Side-chain swaps in a minibinder against a DUF3800 domain-containing protein

A helix-borne histidine, flanked by charged residues, marks one edge of the binding site on the target, a DUF3800 domain-containing protein. Beside it lies a largely nonpolar surface rich in alanine and leucine. The starting design is a 64-residue minibinder that lays two helices across this site. All structures and binding outcomes described here are computational estimates, and none has been measured.

Target sequence: MYYAWLDESGSNGALDPGTYILSAAICTAESIDVTRAAMRALLLGKGHRKLHWREEDEHRQQLIAATIASLDVEHLVVVRSDASTTDRPERQRRLCVERMLPELVALGVRHAYFESRGRKDDRRDHDTLDYLRRKHHVRGPLHIDHIGGPADPMLWIPDACCGAITQMRCGDDRCYQTLSSSVTLIDIAL

Starting design: MNLTEEEKRERAKELEERMDAVFEVQLVLVKEYLKTGSEEVLEAIQAYSDIHQELLKQRRAVLA

Backbone model:
């Protein structure tokens, strides 16, 4: 049985416009506690409650990527690029989620946790799953939920993966290369 | 004390080299923790994160 934690990114609006990235970090139930503890141990001292890739310097980003690469975690990433100016971010997200959830079920993921974006936005993710079930694109147990309040260190992993992929798409693949053997990258077109 | 731009660059480079050394140790400790689950190793990882944070603060101050 596998568990997944999901995070998203709009990439770099200036250097990589029209791009939406959805990343899932996938691990076994047995690996969760060790993985969470390792990520929490990377926190910079007092006053920091989470790792956020964009706020970390280059040395920290390399440490975070190398730590994640040592964990028993696989990454599934869906990227939608070259969106027109008429594609709203919520449409890009919905298309990425529609591609992601069937893949998670096929991999044996039974629980998927999103970072909450507020009640209305969180409901859209549930509506997408309901749609996929009605269309028979998801044909197995999958429970999705949204994490509110203090961030779960497991969510820092897909945040970092999004960050590494953004940097690769913008010309610096050093962190991505560290992760790449554990990453499955799916590009979706219009 | 007012450092020249060259002195700032040299001190920042020294701090970056120390951060590289901290990085190498932390990565070894992470791999050891994953093998053993040792609480002492986990505490050492956190201690090295605190050292890294201090080095970052010093580098920011030098370059300010």
């Amino acid at each position: 049985m596998y568990y997944a934690w999901l995070d998203e990114s709009g990439s770099n609006g200036a250097l990589d416009p029209g791009t939406y990235i959805l990343s899932a970090a996938i691990c076994t139930a047995e690996s969760i506690d060790v993985t969470r503890a390792a990520m929490r141990a990377l926190l910079l001292g007092k006053g920091h409650r989470k790792l956020h890739w964009r706020e970390e310097d280059e040395h920290r980003q390399q440490l975070i990527a190398a730590t994640i690469a040592s964990l028993d975690v696989e990454h599934l990433v869906v990227v939608r690029s070259d969106a027109s100016t008429t594609d709203r971010p919520e449409r890009q997200r919905r298309l990425c989620v529609e591609r992601m959830l069937p893949e998670l079920v096929a991999l044996g993921v039974r629980h998927a946790y999103f970072e909450s974006r507020g009640r209305k936005d969180d409901r859209r993710d549930h509506d997408t799953l309901d749609y996929l079930r009605r269309k028979h694109h998801v044909r197995g147990p999958l429970h999705i939920d949204h994490i509110g309040g203090p961030a779960d260190p497991m969510l820092w992993i897909p945040d970092a993966c999004c960050g590494a992929i953004t940097q690769m798409r913008c010309g610096d693949d050093r962190c991505y290369q560290t992760l790449s053997s554990s990453v499955t990258l799916i590009d979706i077109a219009l | 004390m007012n450092l020249t731009e060259e002195e700032k660059r040299e001190r920042a480079k020294e701090l970056e080299e120390r951060m590289d050394a901290v990085f190498e140790v932390q990565l070894v400790l992470v791999k050891e923790y994953l093998k053993t689950g040792s609480e002492e190793v986990l505490e050492a990882i956190q201690a090295y994160s605190d050292i890294h944070q201090e080095l970052l603060k010093q580098r920011r101050a030098v370059l300010a």

On binder helix 1, Glu16, Met19 and Asp20 gather around that histidine, target His59. Binder Phe23, Gln26, Leu27, Val30 and Leu34 follow the target helix from Gln62 toward Leu71, and binder Tyr33 meets target Val34 and Ala37. Binder helix 2 runs from target Ala37 and Ala41 past Leu44 to Asp57 and Arg60. Each candidate carries one or more swaps in the binder and is compared with the baseline, the best design so far, from which it is made.

(1) Variant p.Leu34Asp is predicted to be strongly affinity-lowering. Binder Leu34 rests against target Ser70 and Leu71, whereas the candidate cannot be placed reliably on the target. A plausible inference is that aspartate, which is short, charged and poorly suited to helices, gives up this packing with nothing to compensate. The starting design remains the baseline.

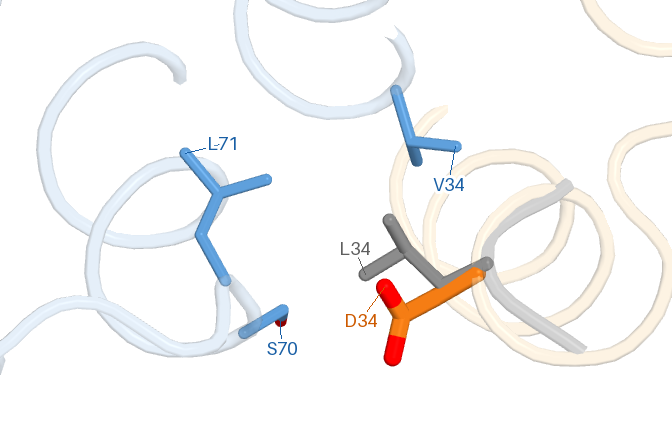
Binder p.Leu34Asp, laid onto the earlier design's pose, is shown with the old side chain gray, the new one orange and target Val34, Ser70 and Leu71 blue. Dashes in these pictures mark polar contacts in a single prediction; the discussion ignores those that don't recur across predictions.

(2) Within the binder, the p.Leu27Glu/p.Leu56Ile change greatly decreases predicted affinity for the target. In the baseline, Leu27 contacts target Ala66 and Leu56 contacts target Asp57; the candidate has no dependable binding mode. A carboxylate facing alanine may be costly to bury, and β-branched isoleucine may fit differently from leucine, but the two effects cannot be separated. Neither swap is kept.

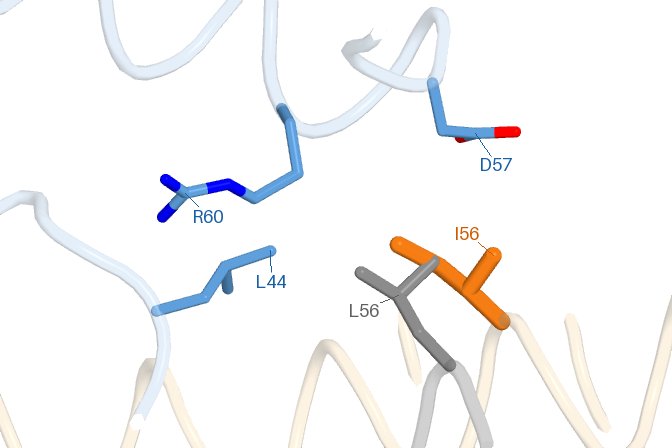
Binder p.Leu56Ile is shown with target Leu44, Asp57 and Arg60.

(3) With p.Phe23Trp/p.Lys31Gly/p.Leu42Thr/p.Leu56Pro, the candidate is expected to be a far poorer binder than the baseline. Beforehand, binder Phe23 covers target Gln62, Leu63 and Ala66, Lys31 grazes target Ser70, and binder Leu42 and Leu56 meet target Ala37 and Asp57, respectively. No convincing complex emerges afterward. Glycine and proline tend to destabilize helices, and tryptophan may crowd its site, so several causes are possible. All four swaps are dropped.

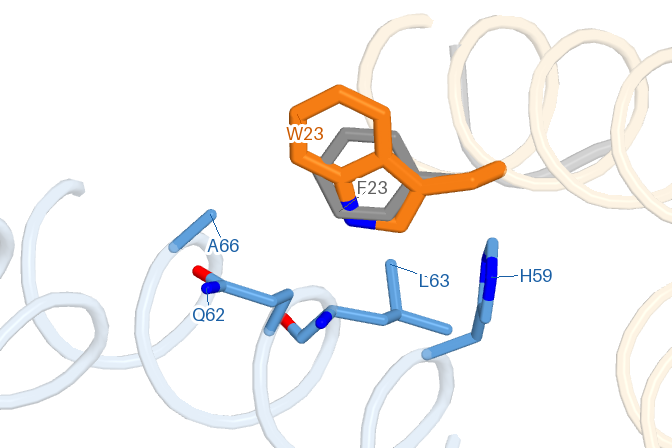
Binder p.Phe23Trp is shown with target His59, Gln62, Leu63 and Ala66.

(4) Variant p.Glu16Asn is modelled as affinity-preserving. Both the original glutamate and the shorter, neutral asparagine lie against target His59, which suggests that this contact does not require a negative charge in the starting design. The swap is not carried forward.

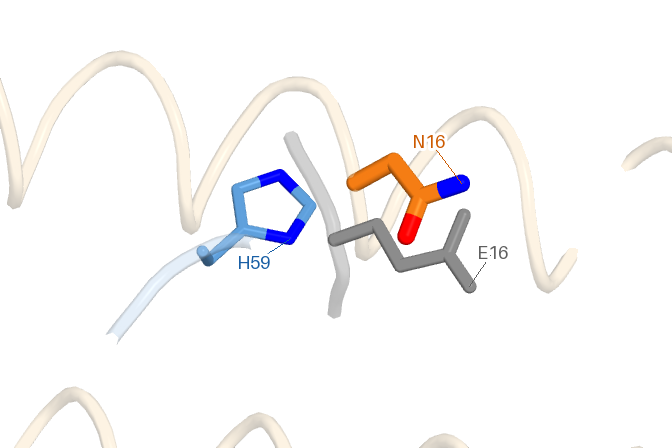
Binder p.Glu16Asn is shown beside target His59.

(5) Within the binder, the p.Glu16Asp/p.Asp20Ser/p.Gln46Asn/p.Leu56Asp change sharply decreases computed affinity. In the baseline, Glu16 touches target His59 and Asp20 hydrogen-bonds to it, Gln46 contacts target Ala41 and bonds to the backbone of target Leu43, and Leu56 meets target Asp57. The candidate's placement is uncertain. Repulsion between the new Asp56 and target Asp57 is one possible cause, though no swap is isolated. The baseline stands.

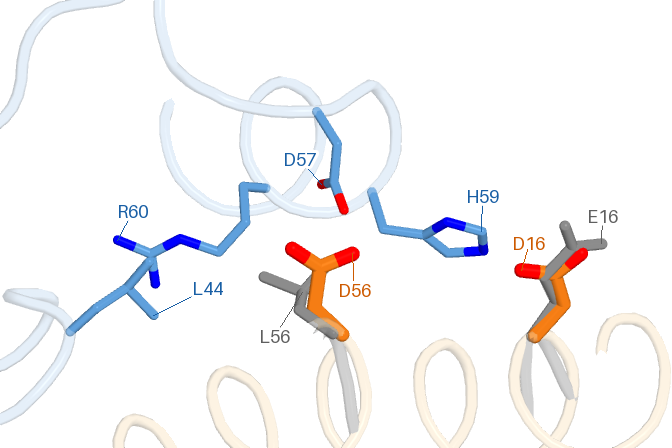
Binder p.Leu56Asp and p.Glu16Asp, laid onto the earlier design's pose, are shown with target Leu44, Asp57, His59 and Arg60.

(6) With p.Leu34Met, the candidate is predicted to be a poorer binder than the baseline. Leucine's contacts with target Ser70 and Leu71 give way to a complex too uncertain to interpret. Methionine is also nonpolar but is longer and more flexible, so hydrophobicity alone appears insufficient here. Leucine is retained.

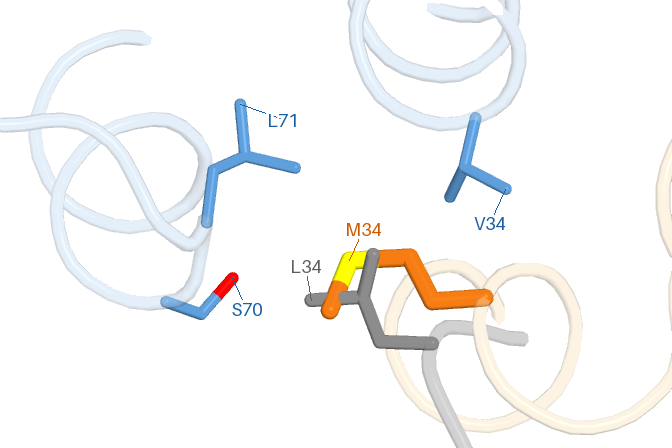
Binder p.Leu34Met is shown with target Val34, Ser70 and Leu71.

(7) Variant p.Asp20Ser/p.Gln26Leu/p.Lys31Arg/p.Leu34Ile is computed to be strongly affinity-lowering. The original residues span much of helix 1: Asp20 bonds to target His59, Gln26 lies on target Leu63, Lys31 skims target Ser70, and Leu34 meets target Ser70 and Leu71. The candidate finds no reliable orientation, so its contacts cannot explain the loss. The baseline is unchanged.

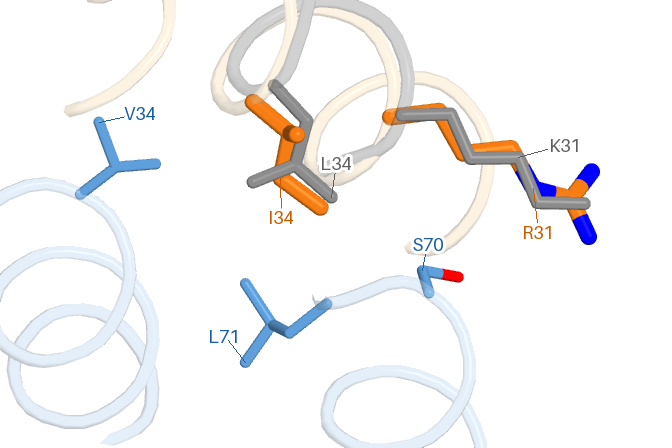
Binder p.Leu34Ile and p.Lys31Arg are shown with target Val34, Ser70 and Leu71.

(8) Within the binder, the p.Phe23Ile/p.Leu27Met change greatly increases predicted affinity. Where Phe23 covers target Gln62, Leu63 and Ala66, Ile23 sits on target His59 and Leu63. Met27 keeps leucine's contact with target Ala66 and also reaches Leu63. Binder Asp20 gains packing against target His59, and His52 against target Leu44, while binder Glu16 and Met19 leave target His59 and Leu56 leaves target Asp57. A compact side chain with a flexible neighbour one turn away may fit better around target Leu63, although neither swap can be credited alone. This candidate becomes the baseline.

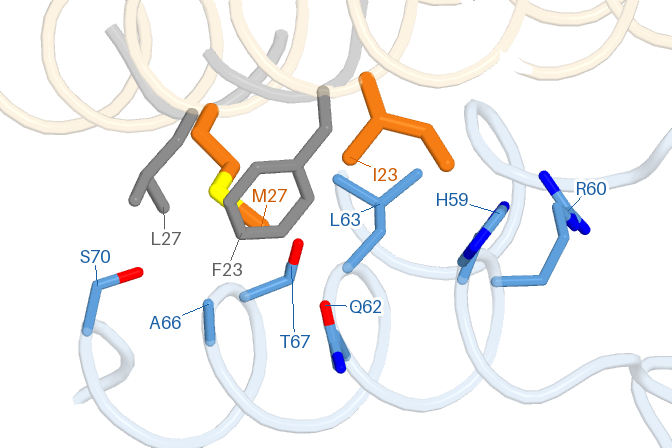
Binder p.Phe23Ile/p.Leu27Met is shown with target residues including His59, Gln62, Leu63 and Ala66.

(9) With p.Val30Asn/p.Ile45Val, the candidate is expected to bind far more weakly than the baseline. Binder Val30 ordinarily contacts target Thr67, and Ile45 contacts target Ala41; after the swaps, no trustworthy arrangement is found. Making one side chain polar and shortening the other may erode nonpolar packing on both binder helices. Both swaps are discarded.

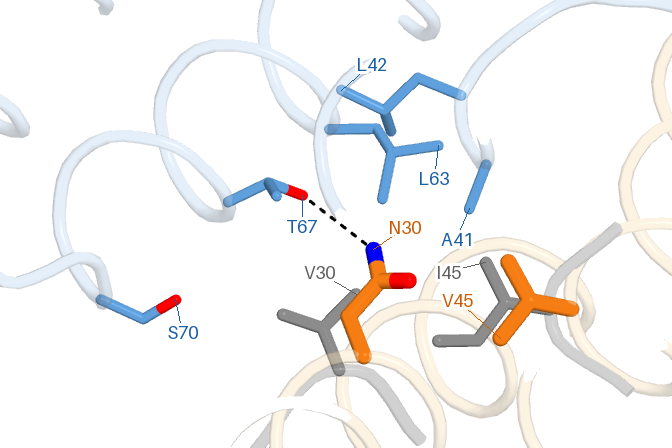
Binder p.Val30Asn/p.Ile45Val is shown with target Ala41, Leu42, Leu63, Thr67 and Ser70.

(10) Variant p.Gln53Thr is predicted to be affinity-preserving. Gln53, on binder helix 2, leans on the target loop at Leu44. Threonine instead contacts target Gly45 and hydrogen-bonds to its backbone. One loop interaction seems to replace another of similar worth, and the baseline keeps glutamine.

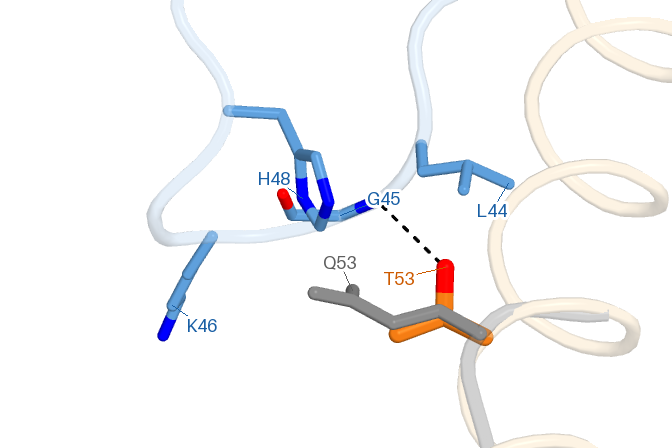
Binder p.Gln53Thr is shown with target Leu44, Gly45, Lys46 and His48.

(11) Within the binder, the p.Ile45Phe change greatly decreases modelled affinity. Isoleucine contacts target Ala41, and phenylalanine extends to target Leu42 and Leu63 as well. Binder Met19 regains target His59 and His52 bonds to target Asp57. However, binder Ser49 loses its hydrogen bond to the target Ala41 backbone, Asp20 loses its packing against target His59, and binder Leu42 slides from target Ala37 to Ala41. The bulky ring probably disturbs the surrounding fit despite touching more of the target. Isoleucine stays.

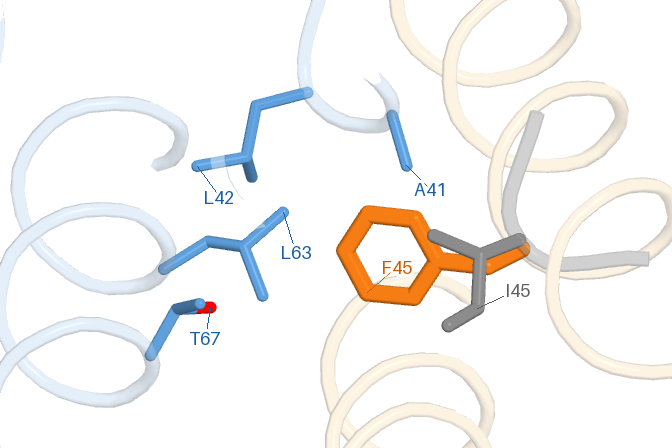
Binder p.Ile45Phe is shown with target Ala41, Leu42, Leu63 and Thr67.

(12) With p.Glu16Asp, the candidate is predicted to be a better binder than the baseline. Glu16 has no persistent target contact in this background, whereas aspartate settles against target His59. Binder Met19 also returns to that histidine, Met27 adds target Gln62, and binder Leu42 adds target Ala41. Because charge is conserved, the gain presumably reflects how the shorter side chain positions its carboxylate. Shortness alone may not suffice, since asparagine makes little difference in the starting design. Asp16 joins the baseline.

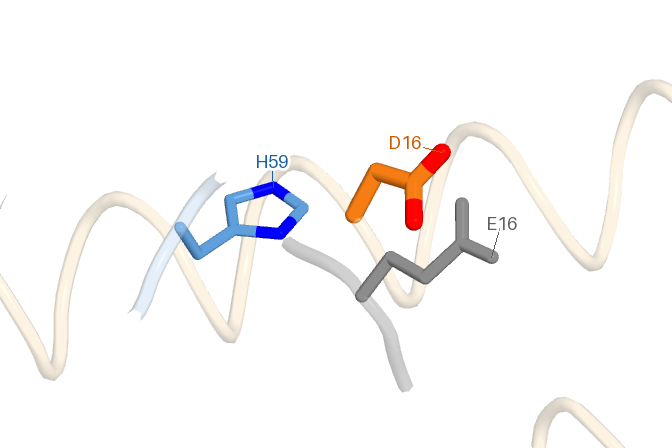
Binder p.Glu16Asp is shown beside target His59.

(13) Variant p.His52Tyr is computed to be affinity-preserving. Binder His52 lies among target Leu44, His59 and Arg60 and hydrogen-bonds to target Asp57. Tyrosine reproduces these interactions and also presses against Asp57, suggesting that either polar aromatic ring can serve. Binder Ile23 gains target Arg60, while Asp16 and Met19 lose target His59 and binder Leu42 loses target Ala41. Histidine is retained.

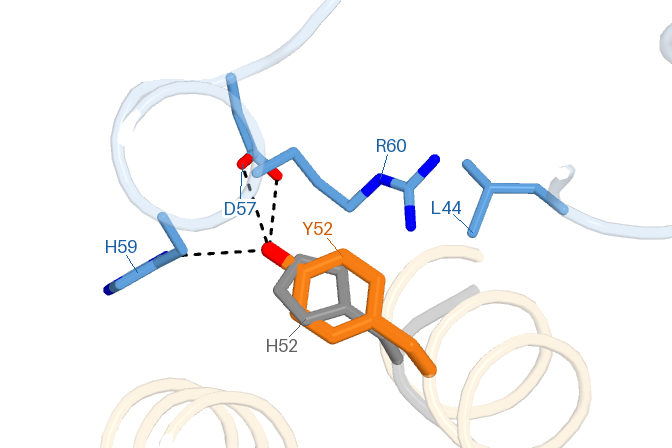
Binder p.His52Tyr is shown with target Leu44, Asp57, His59 and Arg60.

(14) Within the binder, the p.His52Ile change sharply decreases predicted affinity. Isoleucine only brushes target Leu44, Arg60 and Leu63, and its side chain cannot hydrogen-bond to target Asp57. Binder Gln26, Met27 and Val30 lose target Leu63, Gln62 and Thr67, respectively, and new contacts from binder Met27, Tyr33 and Gln53 evidently do not compensate. Together with the tyrosine result, this implies that the position needs a flat ring, a hydrogen-bonding group, or both. The swap is rejected.

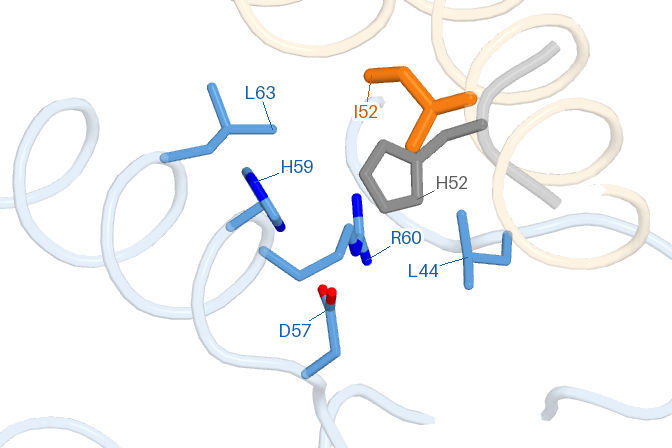
Binder p.His52Ile is shown with target Leu44, Asp57, His59, Arg60 and Leu63.

(15) With p.Asp16His/p.Met27Ser, the candidate is expected to be a poorer binder than the baseline. His16 maintains the contact with target His59, but Ser27 scarcely reaches target Leu63, where methionine spans Gln62, Leu63 and Ala66. Binder Tyr33 gains target Ala41, while binder Leu42 and His52 lose target Ala37 and Leu44. Reduced coverage at position 27 is a reasonable explanation, though that swap is not tested alone. The baseline stands.

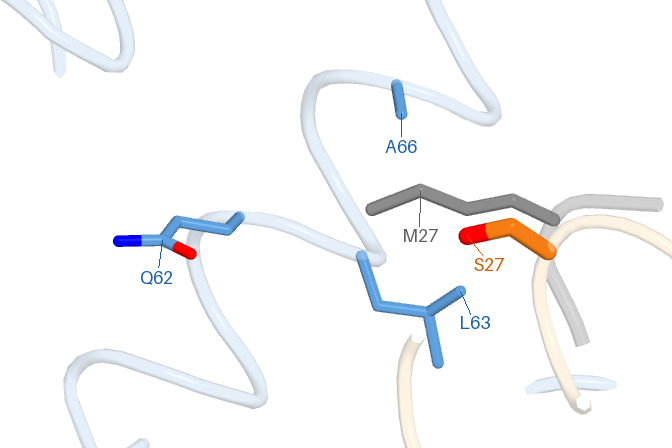
Binder p.Met27Ser is shown with target Gln62, Leu63 and Ala66.

(16) Variant p.Tyr33Ile/p.Leu34Glu is modelled as affinity-preserving. Position 33 moves from target Ala37 to Leu71, while Glu34 keeps only a trace of leucine's contact with target Ser70 and Leu71. Binder Glu24 now touches and hydrogen-bonds to target His59 as Asp16 and Met19 withdraw; Ile23 gains target Arg60, and binder Leu42 loses target Ala41. Ile33 may take over the covering of target Leu71, which could explain why an acid at position 34 is tolerated here but not in candidate 1. Neither swap is adopted.

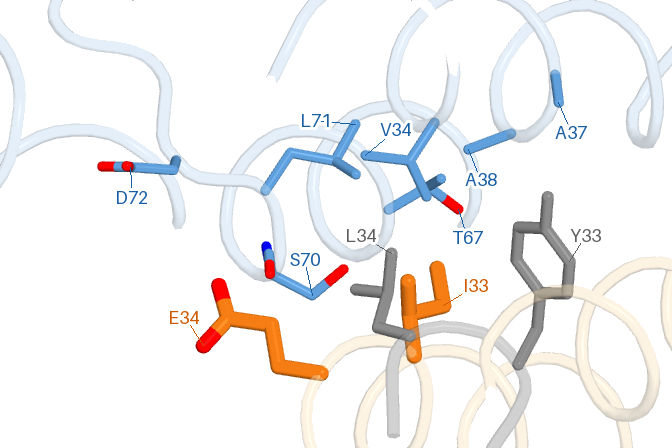
Binder p.Tyr33Ile/p.Leu34Glu is shown with target residues including Val34, Ala37, Ser70 and Leu71.

(17) Within the binder, the p.Leu42Arg/p.Ile45Phe change decreases computed affinity. Binder Leu42 covers target Ala37 and Ala41, whereas arginine makes only glancing contact with Ala41. Phe45 again reaches beyond target Ala41 to target Leu42 and Leu63, and binder His52 loses target Leu44. Phenylalanine is already unfavorable alone in an earlier baseline, so the loss cannot simply be assigned to arginine. Both swaps are dropped.

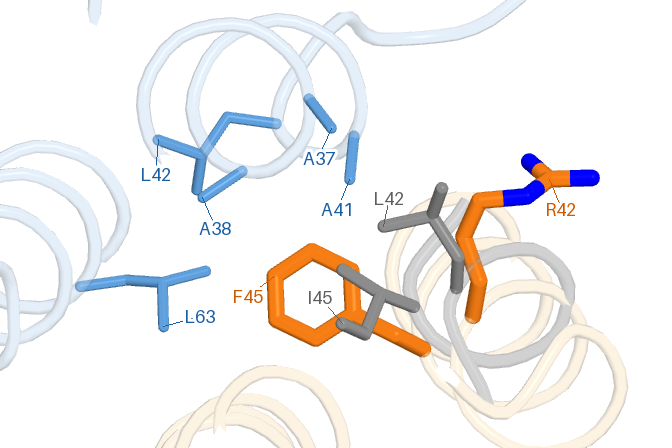
Binder p.Leu42Arg/p.Ile45Phe is shown with target Ala37, Ala38, Ala41, Leu42 and Leu63.

(18) With p.Asp20Ser/p.Gln26Leu/p.Val30Met/p.Leu34Ile, the candidate is predicted to be a better binder than the baseline. Ser20 preserves the hydrogen bond to target His59, and Leu26 gives target Leu63 a nonpolar partner. The binder shifts: position 30 trades target Thr67 for target Ala38, Ala41 and Leu42, and position 34 trades target Ser70 for Ala38 while keeping Leu71. Binder Asp16 switches from packing to hydrogen bonding with target His59, Tyr33 gains target Ala41, and binder Leu42 and Ile45 lose target Ala37 and Ala41, respectively. Fuller coverage of the nonpolar surface may explain the gain. Three of these swaps also occur in candidate 7, but both the baseline and the fourth swap differ, so Met30 cannot take sole credit. All four are carried forward.

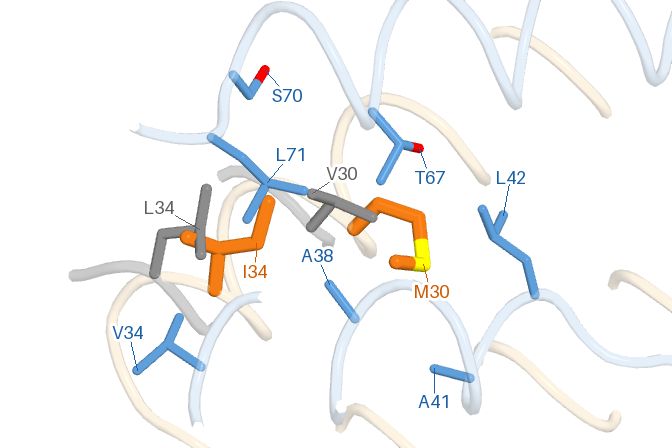
Binder p.Val30Met and p.Leu34Ile are shown with target residues including Ala38, Ala41, Leu42, Thr67 and Leu71.

Candidate 18 is the best design overall. It differs from the start by p.Glu16Asp/p.Asp20Ser/p.Phe23Ile/p.Gln26Leu/p.Leu27Met/p.Val30Met/p.Leu34Ile, all on helix 1, and is predicted to bind far better, with a confidently modelled interface.

Final design: MNLTEEEKRERAKELDERMSAVIEVLMVLMKEYIKTGSEEVLEAIQAYSDIHQELLKQRRAVLA

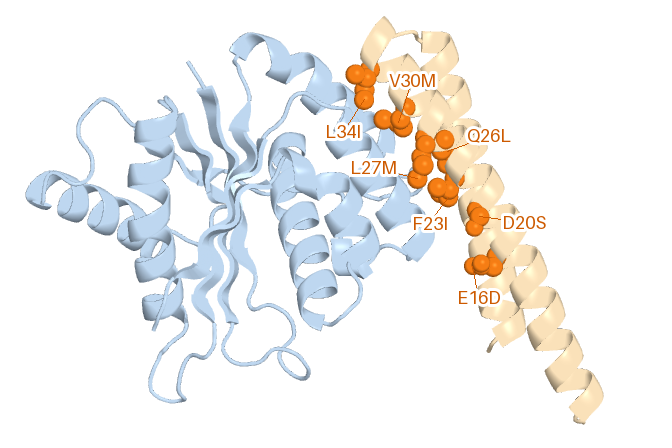
The whole final complex is shown with the target pale blue, the binder pale orange and the side chains that differ from the start as orange spheres.

Against this target, the predictions favor a nonpolar stripe along binder helix 1. Ile23, Leu26 and Met27 surround target Leu63, with the methionine extending to target Gln62 and Ala66. Binder Met30, Tyr33 and Ile34 cover target Ala37, Ala38, Ala41, Leu42 and Leu71. The swaps in this stripe are supported as combinations, and their value appears to depend on their neighbours.

At the polar edge, the predictions favor short hydrogen-bonding side chains at binder positions 16 and 20 facing target His59, with Met19 alongside; Asp16 is accommodated despite the like charge of nearby target Glu58. On helix 2, position 52 does best with a polar ring, histidine or tyrosine, that bonds to target Asp57 and lies against target His59 and Arg60. Binder Leu42, Gln53 and Leu56 complete the interface, and threonine is tolerated at 53.

The predictions disfavor isoleucine at binder position 52, phenylalanine at 45, and aspartate or methionine as a lone swap at 34. With less certainty, because the swaps come in groups, they also disfavor small polar or acidic residues at 27, asparagine at 30, an acid facing target Asp57, and glycine or proline within the helices.